Client: My nanobody covers a patch of strands and adjoining loops on the copper resistance protein CopC. What does that surface offer?

Target: MNHFLKLLTLVSFGTAVFSQALAHSDIEMTIPDNEAILEEVPETITIHMISKVRLTKVEMQYEDHPIVKIDISEYKKFQKEFTLTIETMGAGIYGIFWRALGQDGHPMNGSFTFTVIE

Starting nanobody: QVQLQESGGGLVQAGGSLRLSCKASGIIFPEYIMTWYRQAPGKERELVALITEEGDSSTVDSVKGRFTISRDNVQNTVYLEMNNLKPEDTAVYYCNALNWDRDEEYWGQGTQVTVSS

Computed backbone of the complex, before any changes:
């Protein structure tokens, strides 16, 4: 893939998300990184927010299976970091979808994916 | 018609208690995150407390230990129990209902809370 195209695509996606997210965006990083390719299914995922948020929902979709809720019941405070246990489903594409509220009450959402090869 | 109706506001002395209620109609109440906001004169509206569809609740640091949010999904009502009230808690308190899946958000008309010194 063309390096200029990758950079332009990342800037365009980041700029569009960041421009809208100057009202909404608060992700610092995720583990796994978005679009990561892994050799083993991770037992946990981690979401690092830039500011304190109240995580309100996290869902997972493995391939074309029905979406399932990830347990967030231990996260009852406004905080920046969330480590969540996921069900291991094997090789394939995992989508993670999250929703949160900031301390000012503004709603936020996002998603990331990772692929487990084998 | 969706309607959120707050009640329970009023004038109270510092150190006192109030219980706010917000009764919802026209929505499938258990599917909504319920939130209390407040707005003091000349200030922006701010989140005070929320309770998720699953009943997990949170409060902002400024009211932690003093305010408690709860919900009754049979009565379609969310509550804000406010204890040890301070003059800085004086504001109009608003009920909010949010459903991410339906892209729906509703606001109540607000109820005044005034805390005197």
């Amino acid at each position: 893939m063309n390096h200029f195209l990758k950079l332009l695509t990342l800037v365009s996606f980041g700029t569009a998300v960041f421009s809208q997210a100057l009202a909404h965006s608060d992700i610092e990083m995720t583990i796994p990184d978005n679009e990561a390719i892994l050799e083993e299914v991770p037992e946990t995922i981690t979401i690092h927010m830039i500011s304190k948020v109240r995580l309100t929902k996290v869902e997972m979709q493995y391939e074309d299976h029905p979406i399932v809720k990830i347990d967030i019941s231990e996260y009852k405070k406004f905080q920046k970091e969330f480590t969540l246990t996921i069900e291991t489903m094997g090789a394939g594409i995992y989508g993670i979808f999250w929703r949160a509220l900031g301390q000012d009450g503004h709603p936020m959402n996002g998603s990331f994916t990772f692929t487990v090869i084998e | 018609q969706v309607q959120l109706q707050e009640s329970g506001g009023g004038l109270v002395q510092a150190g006192g208690s109030l219980r706010l209620s917000c009764k919802a109609s026209g929505i499938i109440f258990p599917e909504y995150i319920m939130t209390w906001y407040r707005q003091a004169p000349g200030k922006e509206r701010e989140l005070v407390a929320l309770i998720t569809e699953e009943g997990d609740s949170s409060t902002v640091d400024s009211v932690k230990g003093r305010f408690t949010i709860s919900r009754d999904n049979v009565q379609n009502t969310v509550y804000l129990e406010m204890n040890n009230l301070k003059p800085e808690d004086t504001a109009v308190y608003y009920c909010n209902a949010l459903n991410w899946d339906r892209d729906e958000e509703y606001w109540g008309q607000g109820t005044q809370v005034t805390v005197s010194s």

Consultant: CopC presents the positively charged Arg54, Lys76 and Arg99, the small polar Thr56, and the nonpolar Phe78, Leu101 and Pro107. Numbering is sequential along each chain, not an antibody scheme. All structures and outcomes here come from prediction, not measurement.

Client: What does tryptophan in place of the nanobody's Glu53 do?

Consultant: Computed binding goes down sharply. This CDR2 glutamate has no lasting hold on CopC, so its contacts don't explain why the variant has no reliable pose.

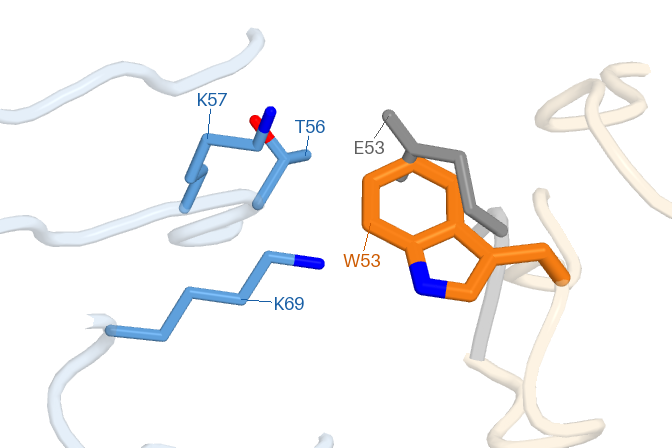
Tryptophan in place of Glu53, with the old side chain gray, the new one orange, and target Thr56, Lys57 and Lys69 blue. Throughout, dashed lines are the polar contacts of just the one model drawn; the text follows the consensus of the predictions, so the two can differ.

Client: And proline in place of Asp56, with asparagine in place of Ser58?

Consultant: That design is far less likely to bind, by the model. In CDR2, Asp56 forms a salt bridge with target Lys76, while Ser58 hydrogen-bonds to target Arg54 and the Lys76 backbone. No dependable pose emerges without them, though either replacement could be responsible.

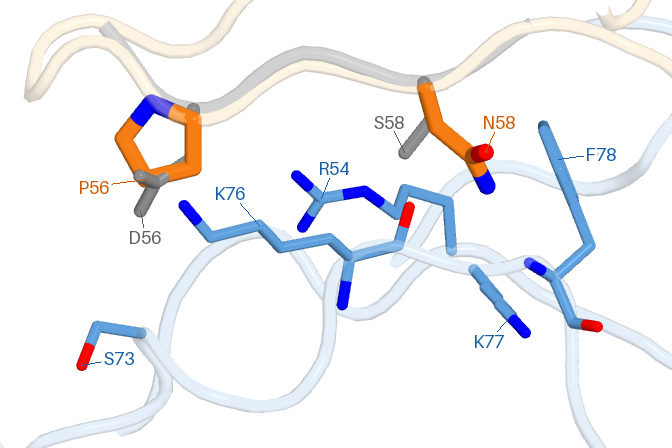
Proline at 56 and asparagine at 58, overlaid on the earlier pose near target Arg54, Lys76 and Phe78.

Client: Arginine in place of Ser58, plus phenylalanine in place of Leu98?

Consultant: Far inferior by the score, with an uncertain pose. Leu98 in CDR3 only grazes target Leu101. Arginine would bring bulk and positive charge beside target Arg54 and Lys76, a plausible problem that this pair cannot isolate.

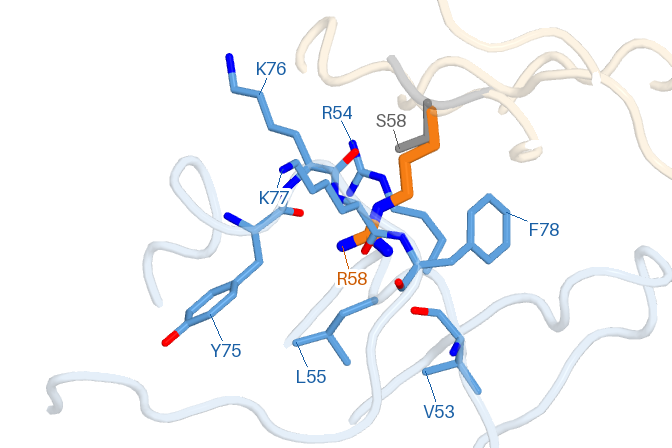
Arginine at 58, overlaid on the earlier pose near target Arg54, Lys76 and Phe78.

Client: What about lysine in place of Ile33?

Consultant: It is expected to hurt badly. Ile33 in CDR1 rests against target Thr56, whereas the lysine design has no clear placement. Trading compact nonpolar packing for a flexible, charged chain is probably costly.

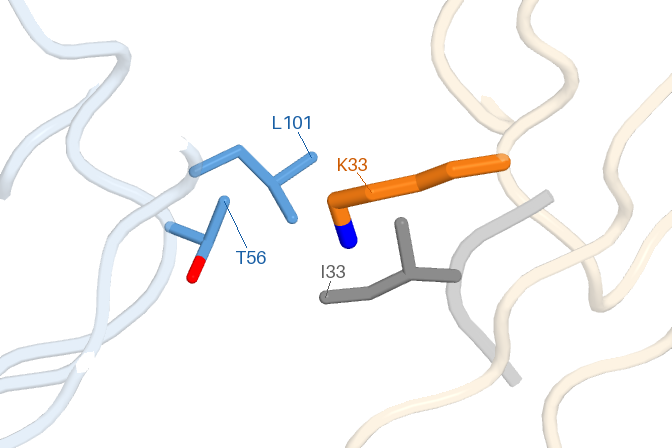
Lysine in place of Ile33, near target Thr56 and Leu101.

Client: Glutamine in place of both Leu50 and Asp101?

Consultant: The modelled interface deteriorates severely, leaving no trustworthy pose. Leu50 in CDR2 lies against target Arg54 and Leu101, and Asp101 in CDR3 pairs with target Lys57 and Arg99. Nonpolar surface and a complementary charge go together, so their shares are unknown.

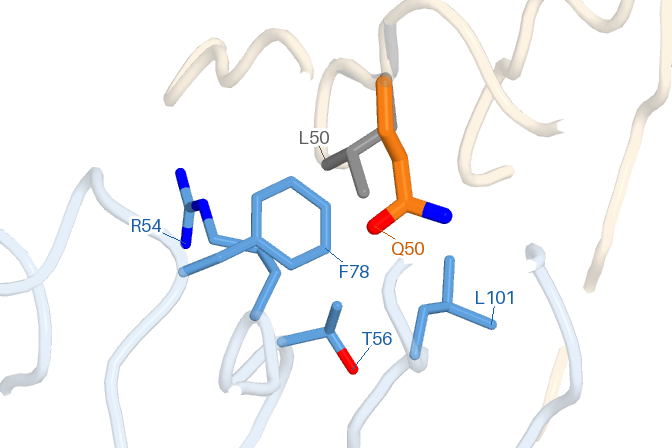
Glutamine at 50, overlaid on the earlier pose near target Arg54, Phe78 and Leu101.

Client: Leucine in place of Thr52?

Consultant: Computed binding goes up, and this design replaces the start as the current lead. In CDR2, threonine only brushes target Arg54, while leucine settles against target Thr56. Its longer nonpolar chain presumably fills space that threonine leaves open.

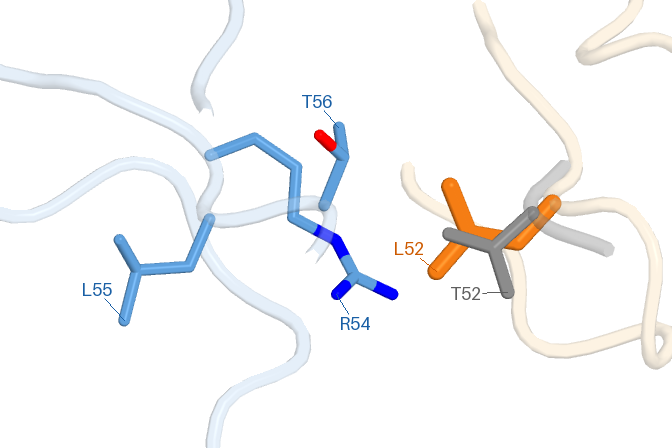
Leucine in place of Thr52, near target Arg54, Leu55 and Thr56.

Client: Phenylalanine in place of Ser57, with tryptophan in place of Thr59?

Consultant: The pair is inferior to the current lead by the score. CDR2 position 57 skims target Arg54 and Lys76 either way, and position 59 goes from no stable contact to grazing target Phe78. The rings add little, but the contacts don't explain the decline.

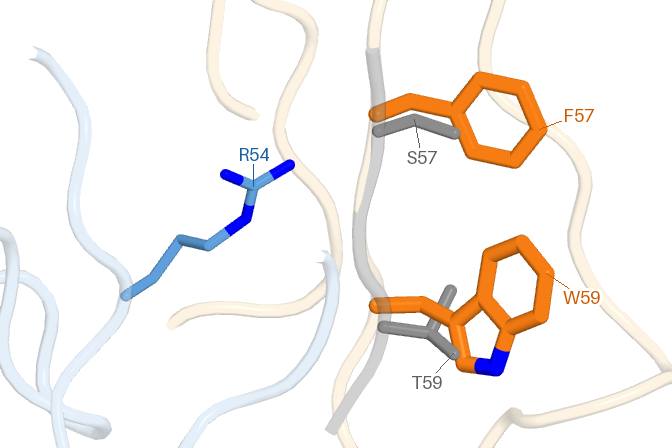
Phenylalanine at 57 and tryptophan at 59, with target Arg54.

Client: Glycine in place of Ser58?

Consultant: Computed binding goes down steeply. Serine's hydrogen bonds to target Arg54 and the Lys76 backbone disappear, leaving a faint touch on Lys76. That suggests the hydroxyl is an anchor.

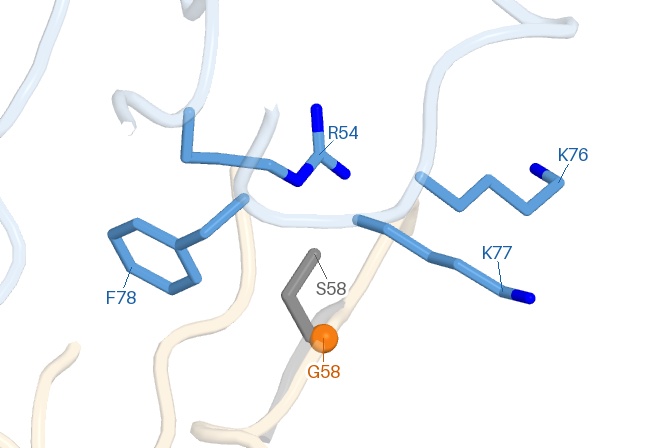
Glycine in place of Ser58, near target Arg54, Lys76 and Phe78.

Client: Glutamine in place of Leu52?

Consultant: The model makes that less likely to bind. Glutamine keeps the packing against target Thr56 and adds a hydrogen bond to its backbone, and the nanobody's Leu47 and Val60 gain contacts. However, Ser58 loses its bond to the target's Lys76 backbone, which may outweigh those gains.

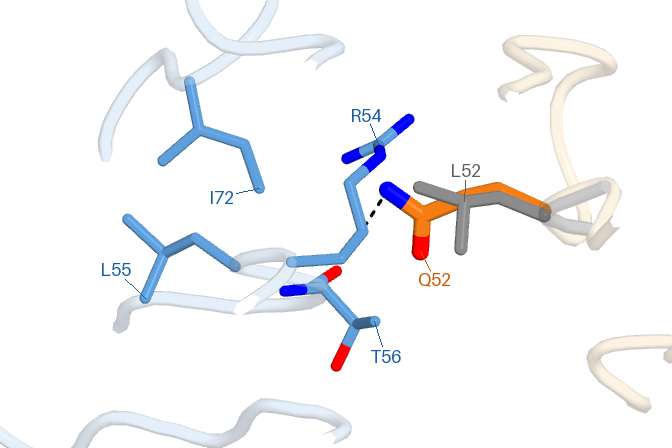
Glutamine in place of Leu52, near target Arg54, Leu55 and Thr56.

Client: How does phenylalanine in place of Leu50 fare?

Consultant: The modelled interface deteriorates. Leucine leans on target Arg54, and the ring also reaches Phe78 and Leu101, but the nanobody's Ile33 comes away from target Thr56. Extra bulk here seems to disturb the neighboring fit.

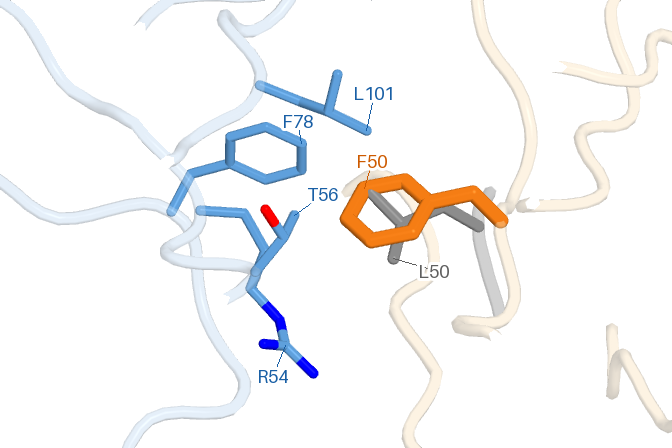
Phenylalanine in place of Leu50, near target Arg54, Thr56, Phe78 and Leu101.

Client: Methionine in place of Asp56?

Consultant: That is expected to hurt greatly, and the pose becomes unreliable. Neutral methionine cannot form aspartate's salt bridge with target Lys76. The earlier proline design also lacks that charge, consistent with its being important.

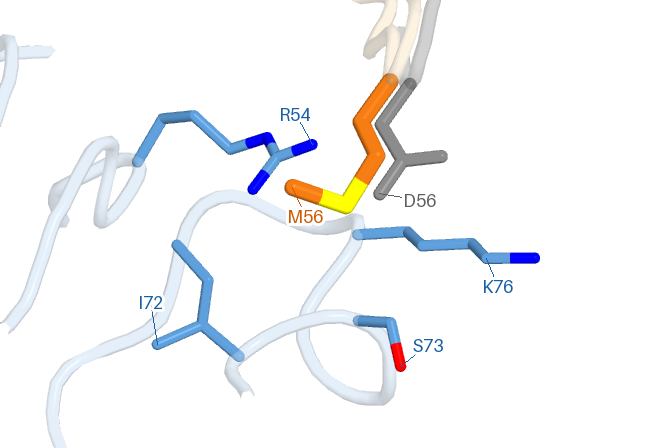
Methionine in place of Asp56, near target Arg54, Ser73 and Lys76.

Client: Threonine in place of Ser58?

Consultant: It is superior by the score and joins Leu52 in the current lead. Threonine keeps both hydrogen bonds and adds packing against target Arg54, Lys76 and Phe78. Its methyl group probably tightens the fit while the hydroxyl still does its job.

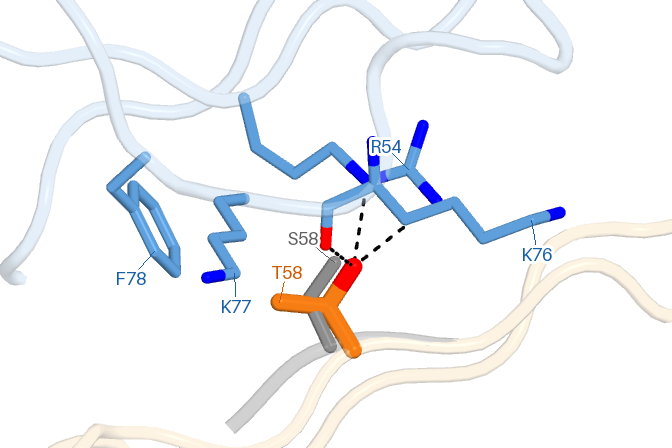
Threonine in place of Ser58, near target Arg54, Lys76 and Phe78.

Client: Phenylalanine in place of both Leu98 and Trp100?

Consultant: The modelled interface improves, so both CDR3 replacements enter the current lead. Leu98 has only glancing contact with target Leu101 and Pro107, whereas Phe98 sits against Pro107, a good partner for an aromatic ring. Phe100 retains tryptophan's contacts with target Thr56, Arg99, Leu101 and Pro107, but not Ala100. The nanobody's Thr58 also loses some packing. Neither replacement can be credited alone.

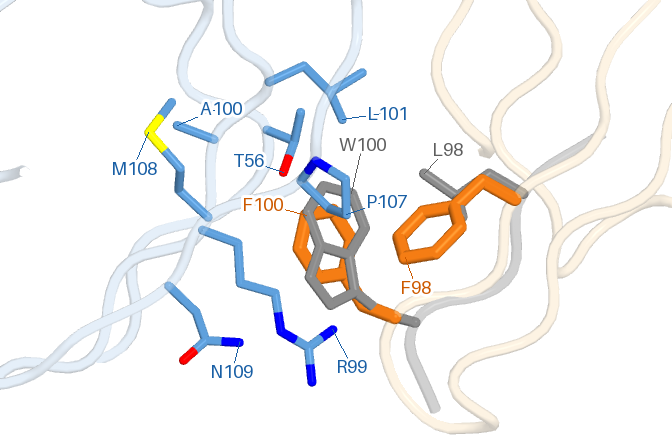
Phenylalanine at 98 and 100, near target Thr56, Arg99, Leu101 and Pro107.

Client: Histidine in place of Phe98?

Consultant: The design is less likely to bind, by the model. Histidine still meets target Pro107, but the nanobody's Phe100 loses target Thr56. A smaller, more polar ring may support this cluster less well.

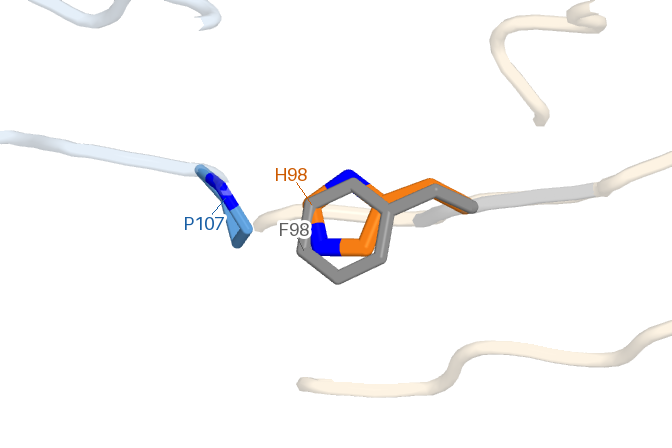
Histidine in place of Phe98, beside target Pro107.

Client: Asparagine in place of Leu50?

Consultant: Computed binding goes down a long way. Leucine now nestles against target Arg54 and Phe78, while asparagine only skims Arg54 and Leu101. The nanobody's Leu52 and Thr58 gain packing on Arg54, but its Ile33 and Phe100 both leave target Thr56. Given the phenylalanine result, both size and nonpolar character appear to matter.

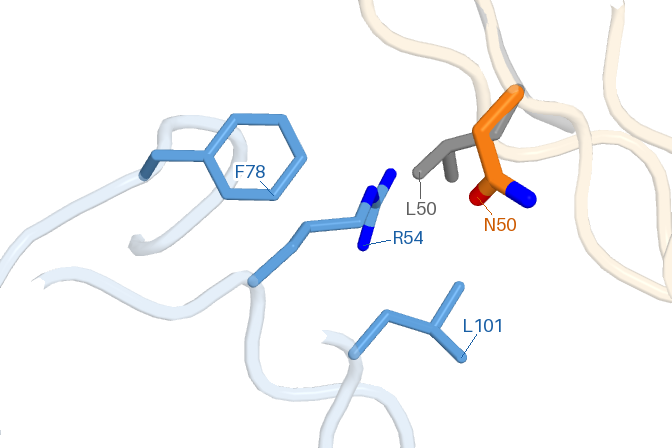
Asparagine in place of Leu50, near target Arg54, Phe78 and Leu101.

Client: Phenylalanine in place of Ser57, on its own?

Consultant: It is about level by the score and is not kept. Serine's light touches on target Arg54 and Lys76 give way to a hydrogen bond from the nanobody's backbone to Arg54. This hints that Trp59 is the liability in the earlier pair, although the current lead has since changed.

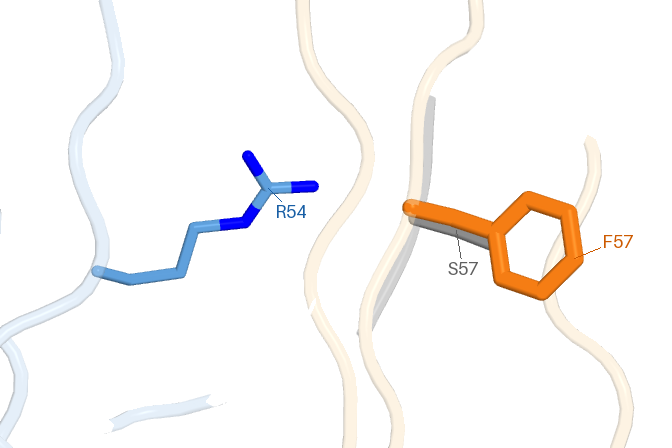
Phenylalanine in place of Ser57, with target Arg54.

Client: Arginine in place of Ser57?

Consultant: Computed binding holds roughly steady, and serine stays. The same backbone bond to target Arg54 appears, and the nanobody's Thr58 regains packing on Arg54 and Lys76. Such different side chains faring alike suggests a tolerant position.

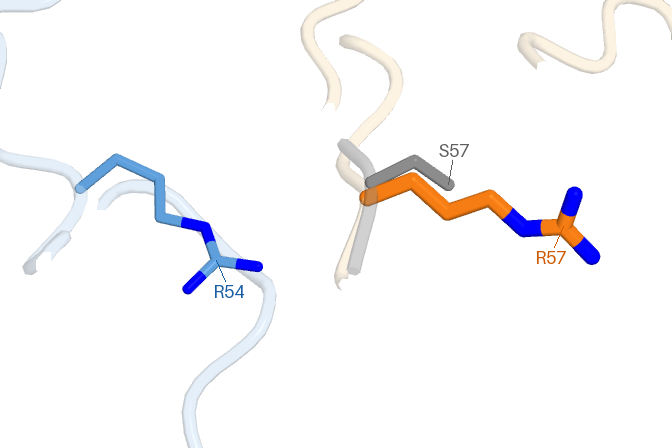
Arginine in place of Ser57, with target Arg54.

Client: Which design comes out best overall?

Consultant: The one carrying Leu52, Thr58, Phe98 and Phe100. It is far superior to the start by the score, and its predicted interface is confident.

Final nanobody: QVQLQESGGGLVQAGGSLRLSCKASGIIFPEYIMTWYRQAPGKERELVALILEEGDSTTVDSVKGRFTISRDNVQNTVYLEMNNLKPEDTAVYYCNAFNFDRDEEYWGQGTQVTVSS

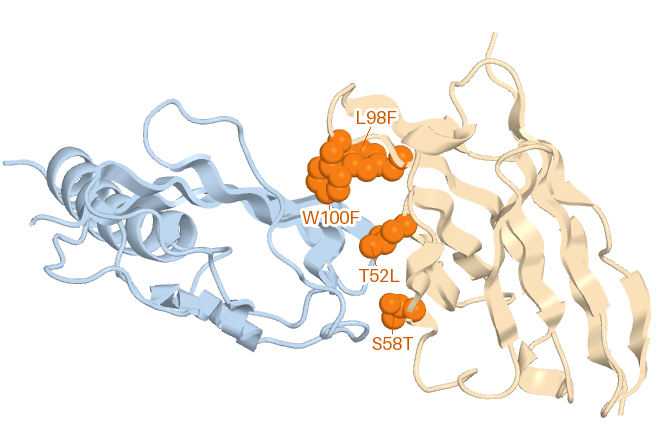
The final complex, with CopC pale blue, the nanobody pale orange, and side chains that differ from the start as orange spheres.

Client: So what does CopC want from a binder?

Consultant: The predictions favor nonpolar packing flanked by well-placed polar anchors. The nanobody's Ile33 and Leu52 cover target Thr56, and Leu50 fits against target Arg54 and Phe78. Phenylalanines at 98 and 100, favored as a pair, gather around target Pro107. For anchors, position 58 needs a small hydroxyl side chain, preferably threonine, and Asp56 supplies the negative charge for target Lys76. Asp101 similarly pairs with target Arg99, though it is never replaced alone.

Position 57 has latitude. The predictions argue against lysine at 33, tryptophan at 53, a polar or bulkier residue at 50, glutamine at 52, histidine at 98, and losing the charge at 56 or the hydroxyl at 58. Added contacts may not pay when they displace existing ones.